# Mutating a minibinder against a bacterial radical SAM core domain-containing protein

The target, a radical SAM core domain-containing protein from bacteria, has this sequence: MYANTRNILGKSLDELIQLREAGLGILYLGIESGDDELLTWMRKGATAAEMTEAGRKVTEAGIKLSVTVLLGIGGAGKSMEHARATGKLLSTIDPDYVGALTVMIVKGTPLYDLQQQGTFNLPSPFEILSELAEMLSHTEMTRGLFFANHASNYLPVRVRMPAERDEAVEMIRKFVSEGDVSSLKPEGIRRL

The starting binder, 88 residues long, has this one: NSKYEGSSATIEIFLFDDSALVIIYAKNANGNTAAVSAQYYYSDDDDDDSYKEQRKFINRLYDGLMKEGLLSEKRIKKILRGIAKFLF

Predicted starting complex, target first:
Amino acid sequence: MYANTRNILGKSLDELIQLREAGLGILYLGIESGDDELLTWMRKGATAAEMTEAGRKVTEAGIKLSVTVLLGIGGAGKSMEHARATGKLLSTIDPDYVGALTVMIVKGTPLYDLQQQGTFNLPSPFEILSELAEMLSHTEMTRGLFFANHASNYLPVRVRMPAERDEAVEMIRKFVSEGDVSSLKPEGIRRL
Amino acid sequence: NSKYEGSSATIEIFLFDDSALVIIYAKNANGNTAAVSAQYYYSDDDDDDSYKEQRKFINRLYDGLMKEGLLSEKRIKKILRGIAKFLF
């Protein structure tokens, strides 16, 4: 796991520029969260500061940077802390692209076991959308695209930064609010 | 003049936790395009098998690019040396 951040940190700026000149147009890097406690917990092997240094070196070399973050990785309990810390990390990196992915709980993984034991609670779909809105509201990007493919898919998100950020946040939060209202009224229970 | 005059290549590298995926887009002067890709999975063991897997990865990209015929062999080798220096 350290290998991806180490690959970048272990190269000089001149070495990255040479790779760009050889044709490297874009580098995709998983950062997952800006919360150092979560990064340690998931054994990412890099701190937010280290990922900032790596990401800024890539963009300084003139290589486009796309980063991936994981929605829901903090569970219901750390959802908002994760969102805010990650928005801050993304702002300090200032990548060309952000892809927000919803964490998947797969049988046979440690996260699955923690959920079965009740020590990890995956946020609900509406909680995931609220997390996304909070993260996006804390994200400053001077250019590029922020997009999310996640399990809820109720609201496809593709945001041109910085111009469309605030409108997108408002739209997501409105959808979450209206969705809660519309799901509350089962009609016709009547006859059972 | 040369068959490959006006050709270009763009490289994308995806650094995952356990692997690296490389995609190379080739284009000639006539606008013909192709993409060739390979994925290298990191090993916990630093033994002779890691060099074999690195070679397989590089050879898959080389063979694919040679088969498409859009880039000169000299350029393909230069690209792959750069990728190998970055990853390995």

The site is an exposed strand of the target, Ile26 to Gly30, together with the loop leading into it and the neighboring helices. The binder's first strand lies alongside, with Ile11, Ile13 and Leu15 making backbone hydrogen bonds to the target's Gly23, Gly25, Ile26 and Tyr28. From the binder's second helix, Phe86 reaches a largely hydrophobic patch that includes the target's Leu16, Leu19 and Leu27. Binder Asp17 forms a salt bridge with target Lys44, though it also sits near the like charge of target Glu32.

All structures and binding changes here come from a computer model judging predicted interfaces, and none is measured. Every mutation is in the binder, and each variant is built on and compared with the running best, initially the starting design.

## p.Ile13Phe

Could you say whether p.Ile13Phe is likely to hurt the interaction with the target?

Yes, it is predicted to hurt. Ile13 sits in the pairing strand, its side chain against the target's Leu24 and Leu27. With phenylalanine there, the model cannot place the binder reliably. The larger, rigid ring may be hard to accommodate in this version of the binder, but there are no dependable contacts to confirm that. The starting design remains the running best.

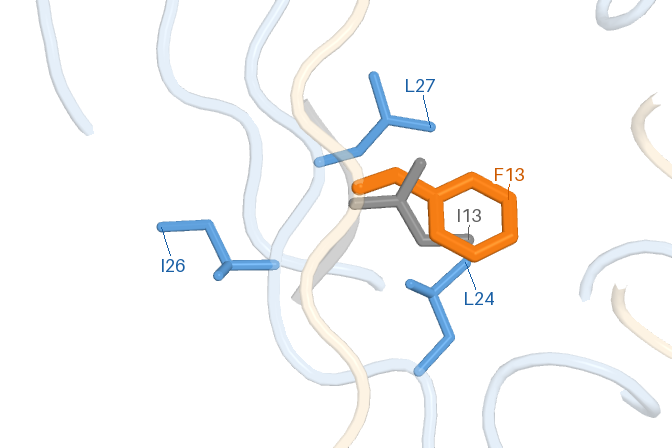
Binder mutation p.Ile13Phe near target Leu24, Ile26 and Leu27, with the old side chain in gray, the new one in orange and target residues in blue. Each close-up shows one of several predicted models, with close polar atoms joined by dashes; the text follows the consensus of the predictions, so the two can differ.

## p.Asn1Asp

What is the expected affinity change for the p.Asn1Asp variant?

None to speak of. The binder's first residue lies in a loop and has no lasting contact with the target as either asparagine or aspartate. The added negative charge apparently finds nothing to attract or repel, and the mutation is not kept.

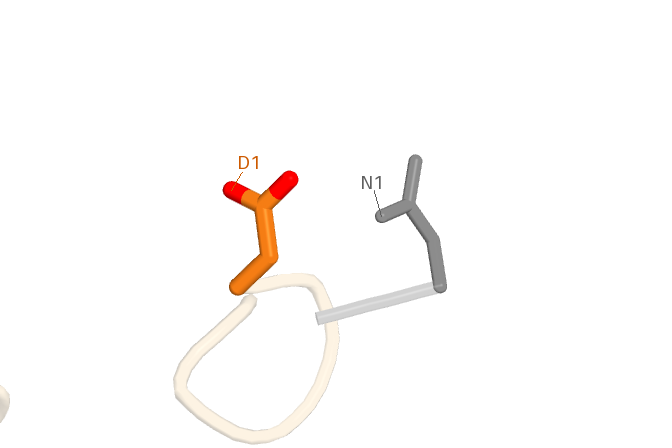
The p.Asn1Asp mutation, with the old binder overlaid on the new pose and no target residue near enough to draw.

## p.Phe14Asp and p.Tyr42Trp

If p.Phe14Asp and p.Tyr42Trp were made, would binding to the target suffer?

Yes, predicted binding would suffer. Phe14, in the pairing strand, rests against the target's Tyr28, while the loop residue Tyr42 touches the target's Ala3. The variant has no trustworthy bound structure. Aspartate removes a nonpolar surface and is poorly suited to strands, and tryptophan needs more room than tyrosine, so either could be responsible. Both are dropped.

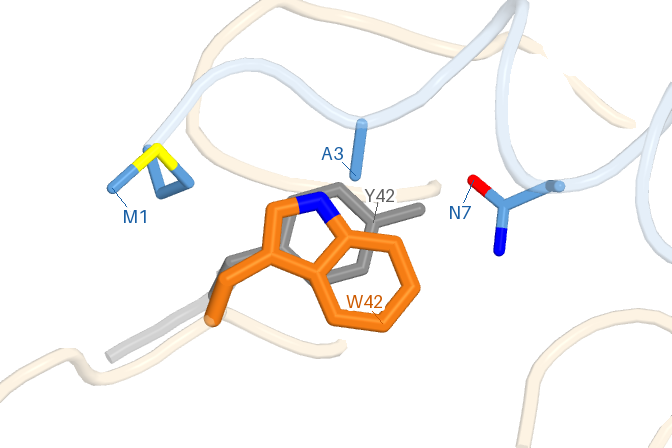
The p.Tyr42Trp mutation beside target Met1, Ala3 and Asn7.

## p.Phe14Met and p.Phe86Trp

Do p.Phe14Met and p.Phe86Trp confer improved recognition of the target?

No, modelled recognition worsens sharply. Methionine replaces the ring lying on target Tyr28 with a flexible chain. Tryptophan enlarges a helix residue already surrounded by the target's Asn7, Lys11, Leu16, Leu19 and Leu27. The binder's placement becomes uncertain. Overfilling that hollow is a plausible cause, although the two mutations are not tested apart. The running best is unchanged.

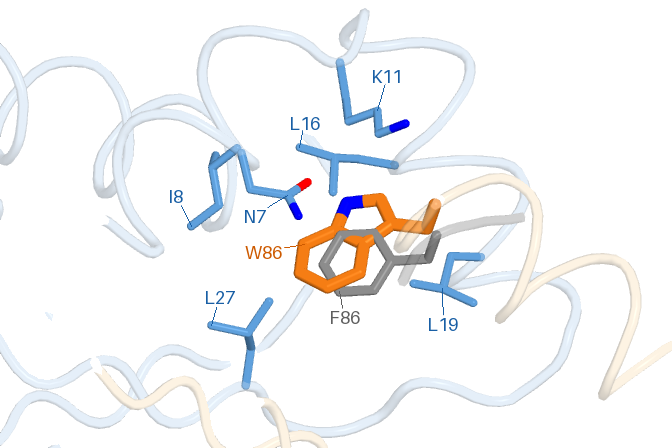
The p.Phe86Trp mutation among target Asn7, Ile8, Lys11, Leu16, Leu19 and Leu27.

## p.Phe16Tyr and p.Gly82Leu

Is the pairing of p.Phe16Tyr and p.Gly82Leu positive, negative or null for affinity?

Strongly positive, by prediction. In the binder's first strand, Phe16 only grazes target Asn4, whereas Tyr16 makes a hydrogen bond to it involving the backbone. In the second helix, Gly82 scarcely reaches target Leu19, whereas Leu82 settles against target Gln18. Elsewhere, binder Tyr42 trades its contact with target Ala3 for a hydrogen bond to Asn4, and binder Lys85 gains a salt bridge with target Glu15.

Leucine supplies packing surface that glycine lacks and also favors a helix, which may help seat this part of the binder. The credit belongs to the pair, however, and both mutations enter the running best.

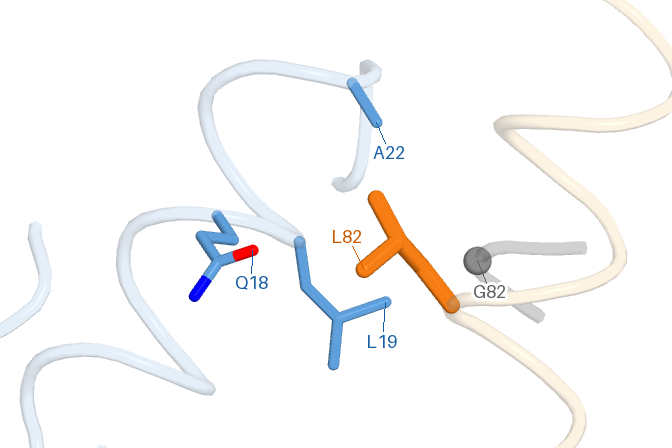
The p.Gly82Leu mutation facing target Gln18, Leu19 and Ala22.

## p.Asn28Asp

Is p.Asn28Asp likely to hurt the interaction with the target?

No, the predicted interaction stays about the same. Binder position 28 is in the second strand, and neither the amide nor the acid engages the target in any consistent way. The mutation is not carried forward.

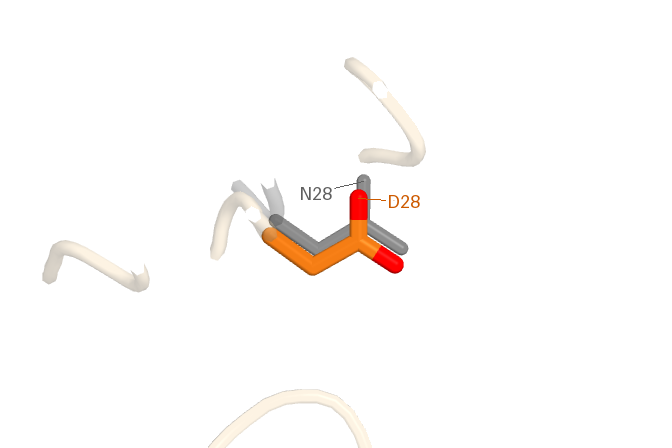
The p.Asn28Asp mutation, with no target residue close enough to appear.

## p.Leu15Tyr and p.Asp44Phe

What affinity change is expected for the variant carrying p.Leu15Tyr and p.Asp44Phe?

A large decrease. Leu15, in the pairing strand, nestles among the target's Asn4, Ile8, Leu27 and Leu29. Tyr15 keeps those neighbors and the backbone bond to target Tyr28, and adds a hydrogen bond to target Asn7. In a binder loop, Phe44 reaches target Met1, where Asp44 had no regular partner.

These contacts look like gains and do not explain the result. A bulky ring with a polar tip may strain a space suited to leucine, or the loop may suffer from losing its aspartate. Neither mutation is kept.

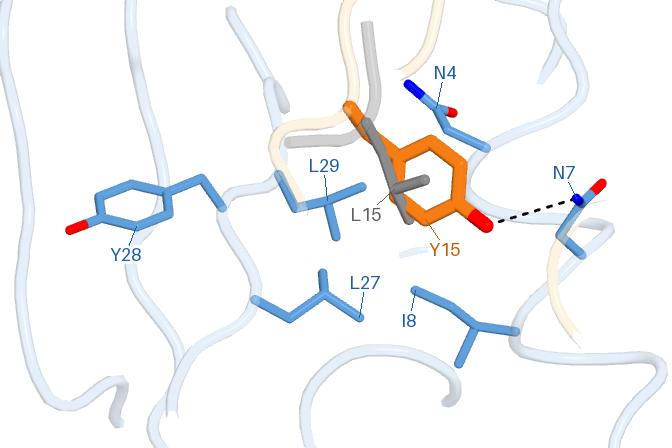
The p.Leu15Tyr mutation among target Asn4, Asn7, Ile8, Leu27, Tyr28 and Leu29.

## p.Ala20Val and p.Ser43Asp

Would binding suffer if p.Ala20Val and p.Ser43Asp were made?

No, it is predicted to hold steady. Binder position 20, in the second strand, and position 43, in a loop, stay clear of the target before and after. The hydrogen bond to target Asn4 from binder Tyr42 gives way to one from binder Asp17, perhaps an even exchange. The running best stands.

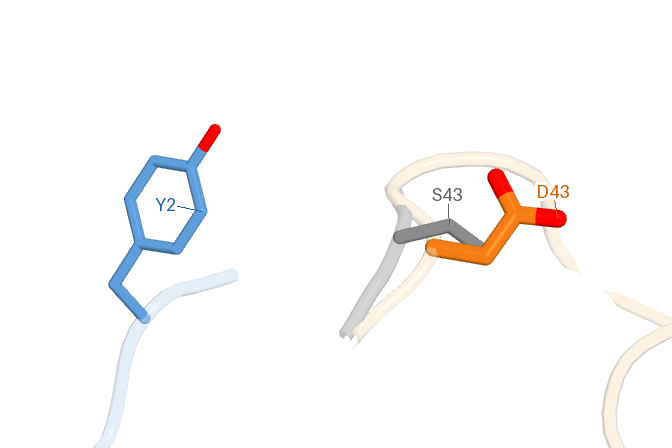
The p.Ser43Asp mutation near target Tyr2.

## p.Ile13Phe and p.Tyr25Thr

Do p.Ile13Phe and p.Tyr25Thr together improve recognition of the target?

Yes, computed recognition improves. In the running best, the side chain of Ile13 meets only target Leu24. Phe13 extends to Leu19 and Leu27 as well, while preserving the backbone bonds to target Ile26 and Tyr28. Position 25, in the binder's second strand, stays off the target as tyrosine or threonine. Binder Tyr42 now lies against target Ala3 and Asn4, and binder Phe86 gives up target Leu27 for Asn7. A backbone hydrogen bond between binder Leu87 and target Asn7 is lost.

The same p.Ile13Phe is unfavorable by itself in the starting design, so context appears to matter. The smaller, strand-friendly Thr25 might make room within the binder, or Tyr16 and Leu82 might have changed how it sits. Both mutations join the running best.

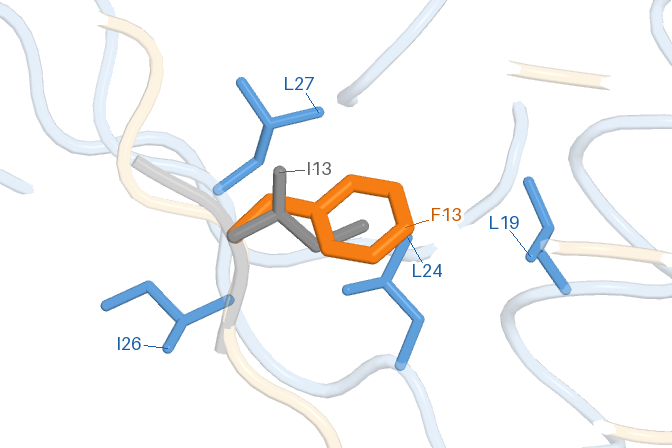
The p.Ile13Phe mutation beside target Leu19, Leu24, Ile26 and Leu27.

## p.Thr10Phe

Should p.Thr10Phe be rated positive, negative or null for affinity?

Positive, according to the prediction. Near the start of the pairing strand, Thr10 merely brushes target Gly23. Phe10 lies across target Gly25 and Ile26. Glycine leaves the backbone exposed to a flat ring, and isoleucine offers a nonpolar neighbor, so the gain probably comes from covering that surface. This single mutation earns the credit and is carried forward.

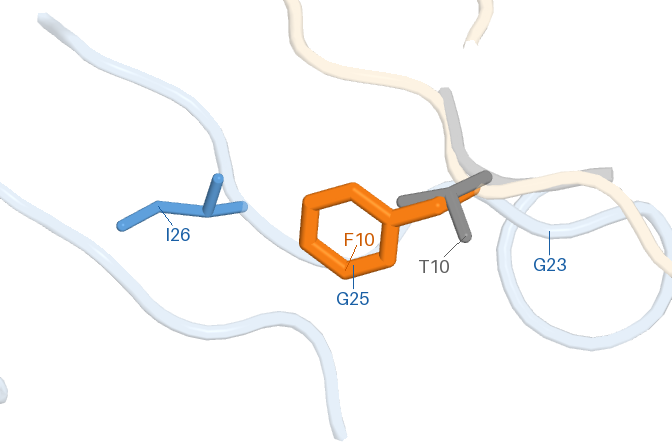
The p.Thr10Phe mutation next to target Gly23, Gly25 and Ile26.

## p.Phe10Tyr and p.Lys85Leu

Could you tell me whether p.Phe10Tyr and p.Lys85Leu are likely to hurt the interaction?

No, the modelled interaction hardly changes. Tyr10 covers target Gly25 and Ile26 as Phe10 does, suggesting that the ring matters more than the hydroxyl. In the second helix, Leu85 forfeits the lysine's salt bridge with target Glu15 and makes a hydrogen bond involving the backbone with target Lys11. The salt bridge seems dispensable, unless the two mutations offset each other. Neither is adopted.

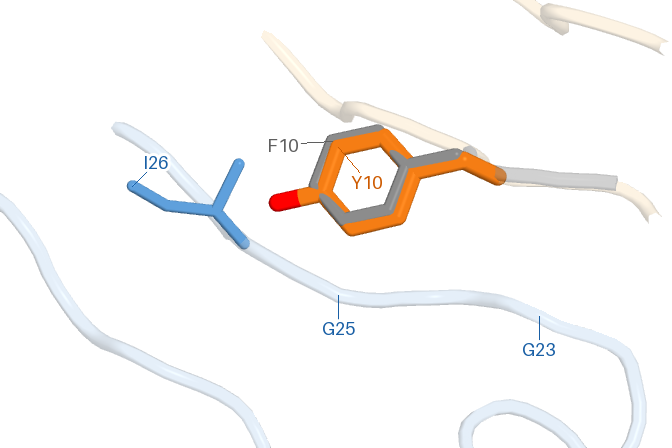
The p.Phe10Tyr mutation alongside target Gly23, Gly25 and Ile26.

## p.Tyr16Arg and p.Leu87Phe

How is affinity expected to change with p.Tyr16Arg and p.Leu87Phe?

Very little. Arg16 retains the strand's hydrogen bond to target Asn4, as might be expected of a bond that uses the backbone. Near the end of the second helix, Phe87 only skims target Asn7, just as Leu87 does. Binder Phe13 loses touch with target Leu19, at no evident net cost. The running best stays as it is.

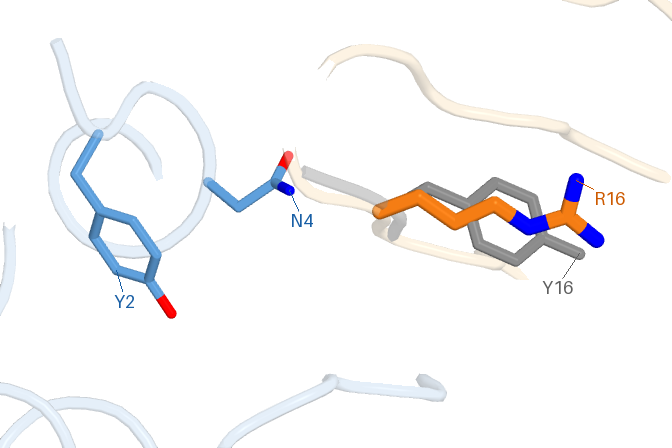
The p.Tyr16Arg mutation near target Tyr2 and Asn4.

## p.Phe13Ile and p.Leu82Gly

If p.Phe13Ile and p.Leu82Gly were made, would binding suffer?

Yes, the model expects it to. Both restore starting residues. Ile13 keeps the backbone pairing and target Leu24 but no longer reaches Leu19 or Leu27. Gly82 loses the leucine's packing against target Gln18 and Leu19, leaving only a faint touch on the latter. Hydrogen bonds from binder Tyr16 to target Asn4 and from binder Asp17 to target Tyr2 also disappear. Binder Glu12 shifts from target Ile26 to a hydrogen bond and packing with Tyr28, and binder Leu15 picks up target Ile8, evidently without making up the loss.

The result suggests that filling the space around target Leu19 is valuable, without showing which side chain contributes more. Phe13 and Leu82 stay.

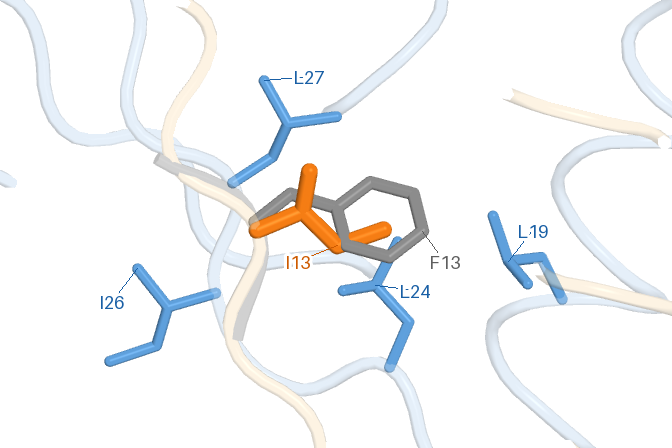
The p.Phe13Ile mutation by target Leu19, Leu24, Ile26 and Leu27.

## p.Glu12Tyr and p.Leu15Lys

Do p.Glu12Tyr and p.Leu15Lys confer better recognition of the target?

No, predicted recognition is much worse. Both lie in the pairing strand, where Glu12 leans on target Ile26 and Leu15 fits against target Asn4, Leu27 and Leu29. The model finds no convincing arrangement for the variant. Putting a charged lysine among leucines is a likely penalty, though Tyr12 cannot be cleared. Both variants that replace Leu15 bring in a longer, more polar residue and fare very poorly, each with a second mutation present. This pair is discarded.

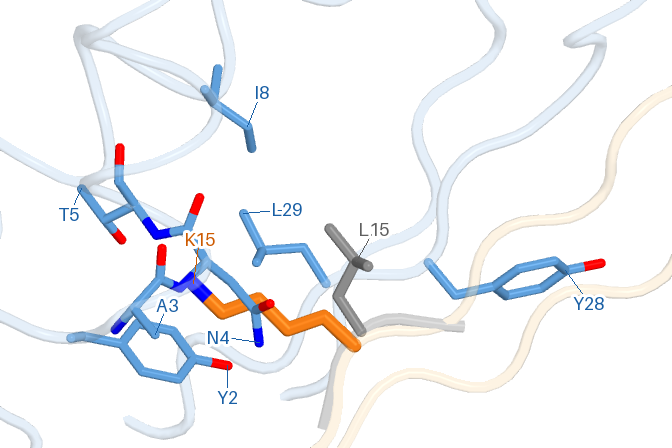
The p.Leu15Lys mutation, with the variant overlaid on the earlier design's pose, near target Asn4, Ile8, Tyr28 and Leu29.

## p.Ala9Asn and p.Phe14Ile

Are p.Ala9Asn and p.Phe14Ile positive, negative or null for affinity?

Most likely null, as modelled. At the start of the pairing strand, Ala9 lightly touches target Ala22 and Gly23, while Asn9 hydrogen bonds to the backbone of Ala22. Ile14 takes over the ring's contact with target Tyr28, and binder Asp17 loses its hydrogen bond to target Tyr2. Position 14 therefore seems not to require an aromatic residue, since a hydrophobic, strand-favoring one can serve here. Neither mutation is retained.

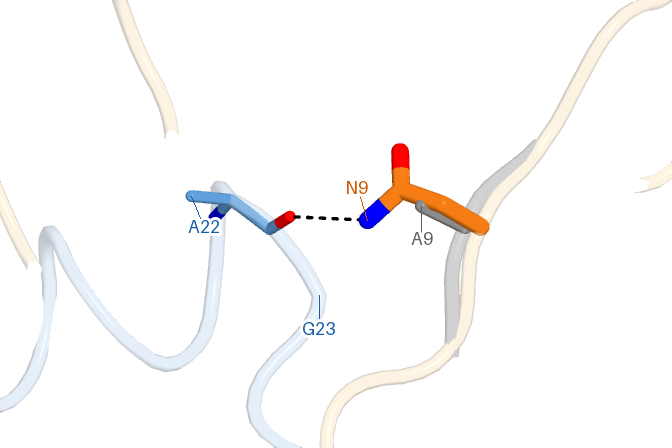
The p.Ala9Asn mutation beside target Ala22 and Gly23.

## The resulting design

The best design overall carries p.Thr10Phe, p.Ile13Phe, p.Phe16Tyr, p.Tyr25Thr and p.Gly82Leu. Its interface is modelled with confidence, and its predicted binding is far better than that of the starting design.

Its sequence is: NSKYEGSSAFIEFFLYDDSALVIITAKNANGNTAAVSAQYYYSDDDDDDSYKEQRKFINRLYDGLMKEGLLSEKRIKKILRLIAKFLF

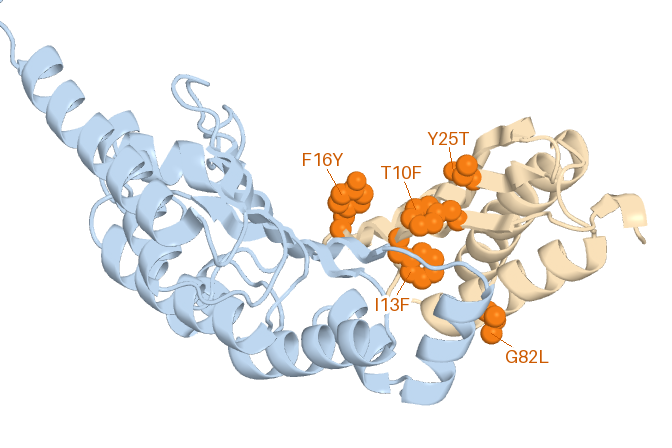
The whole final complex, with the target in pale blue, the binder in pale orange and the side chains that differ from the start as orange spheres.

## What this target wants from a binder

The predictions favor a binder strand that pairs with the target's backbone through positions 11, 13 and 15, dressed with well-fitted hydrophobic side chains. They favor an aromatic ring at 10 over target Gly25 and Ile26, phenylalanine or isoleucine at 14 against target Tyr28, and leucine at 15 beside target Leu27 and Leu29. Isoleucine at 11 covers target Leu24. Phenylalanine at 13 reaches more of the target's leucine patch, but is favored only in the company of Tyr16, Thr25 and Leu82.

From the binder's helix, the preferred design uses Leu82 against target Gln18 and Leu19, and Phe86 in the hollow by target Leu16 and Leu19. Binder Asp17 and Tyr42 supply polar contacts to the target's Tyr2, Lys44 and Asn4. Positions 9, 16, 85 and 87 appear more forgiving, and the changes tried away from the interface at 1, 20, 28 and 43 bring no predicted benefit.

The predictions disfavor variants with tyrosine or lysine at 15, aspartate at 14 or tryptophan at 86, though each is seen only alongside another mutation. Extra hydrogen bonds do not by themselves bring a predicted gain. What the model favors most consistently is nonpolar surface that fits the available space while the strand pairing stays intact.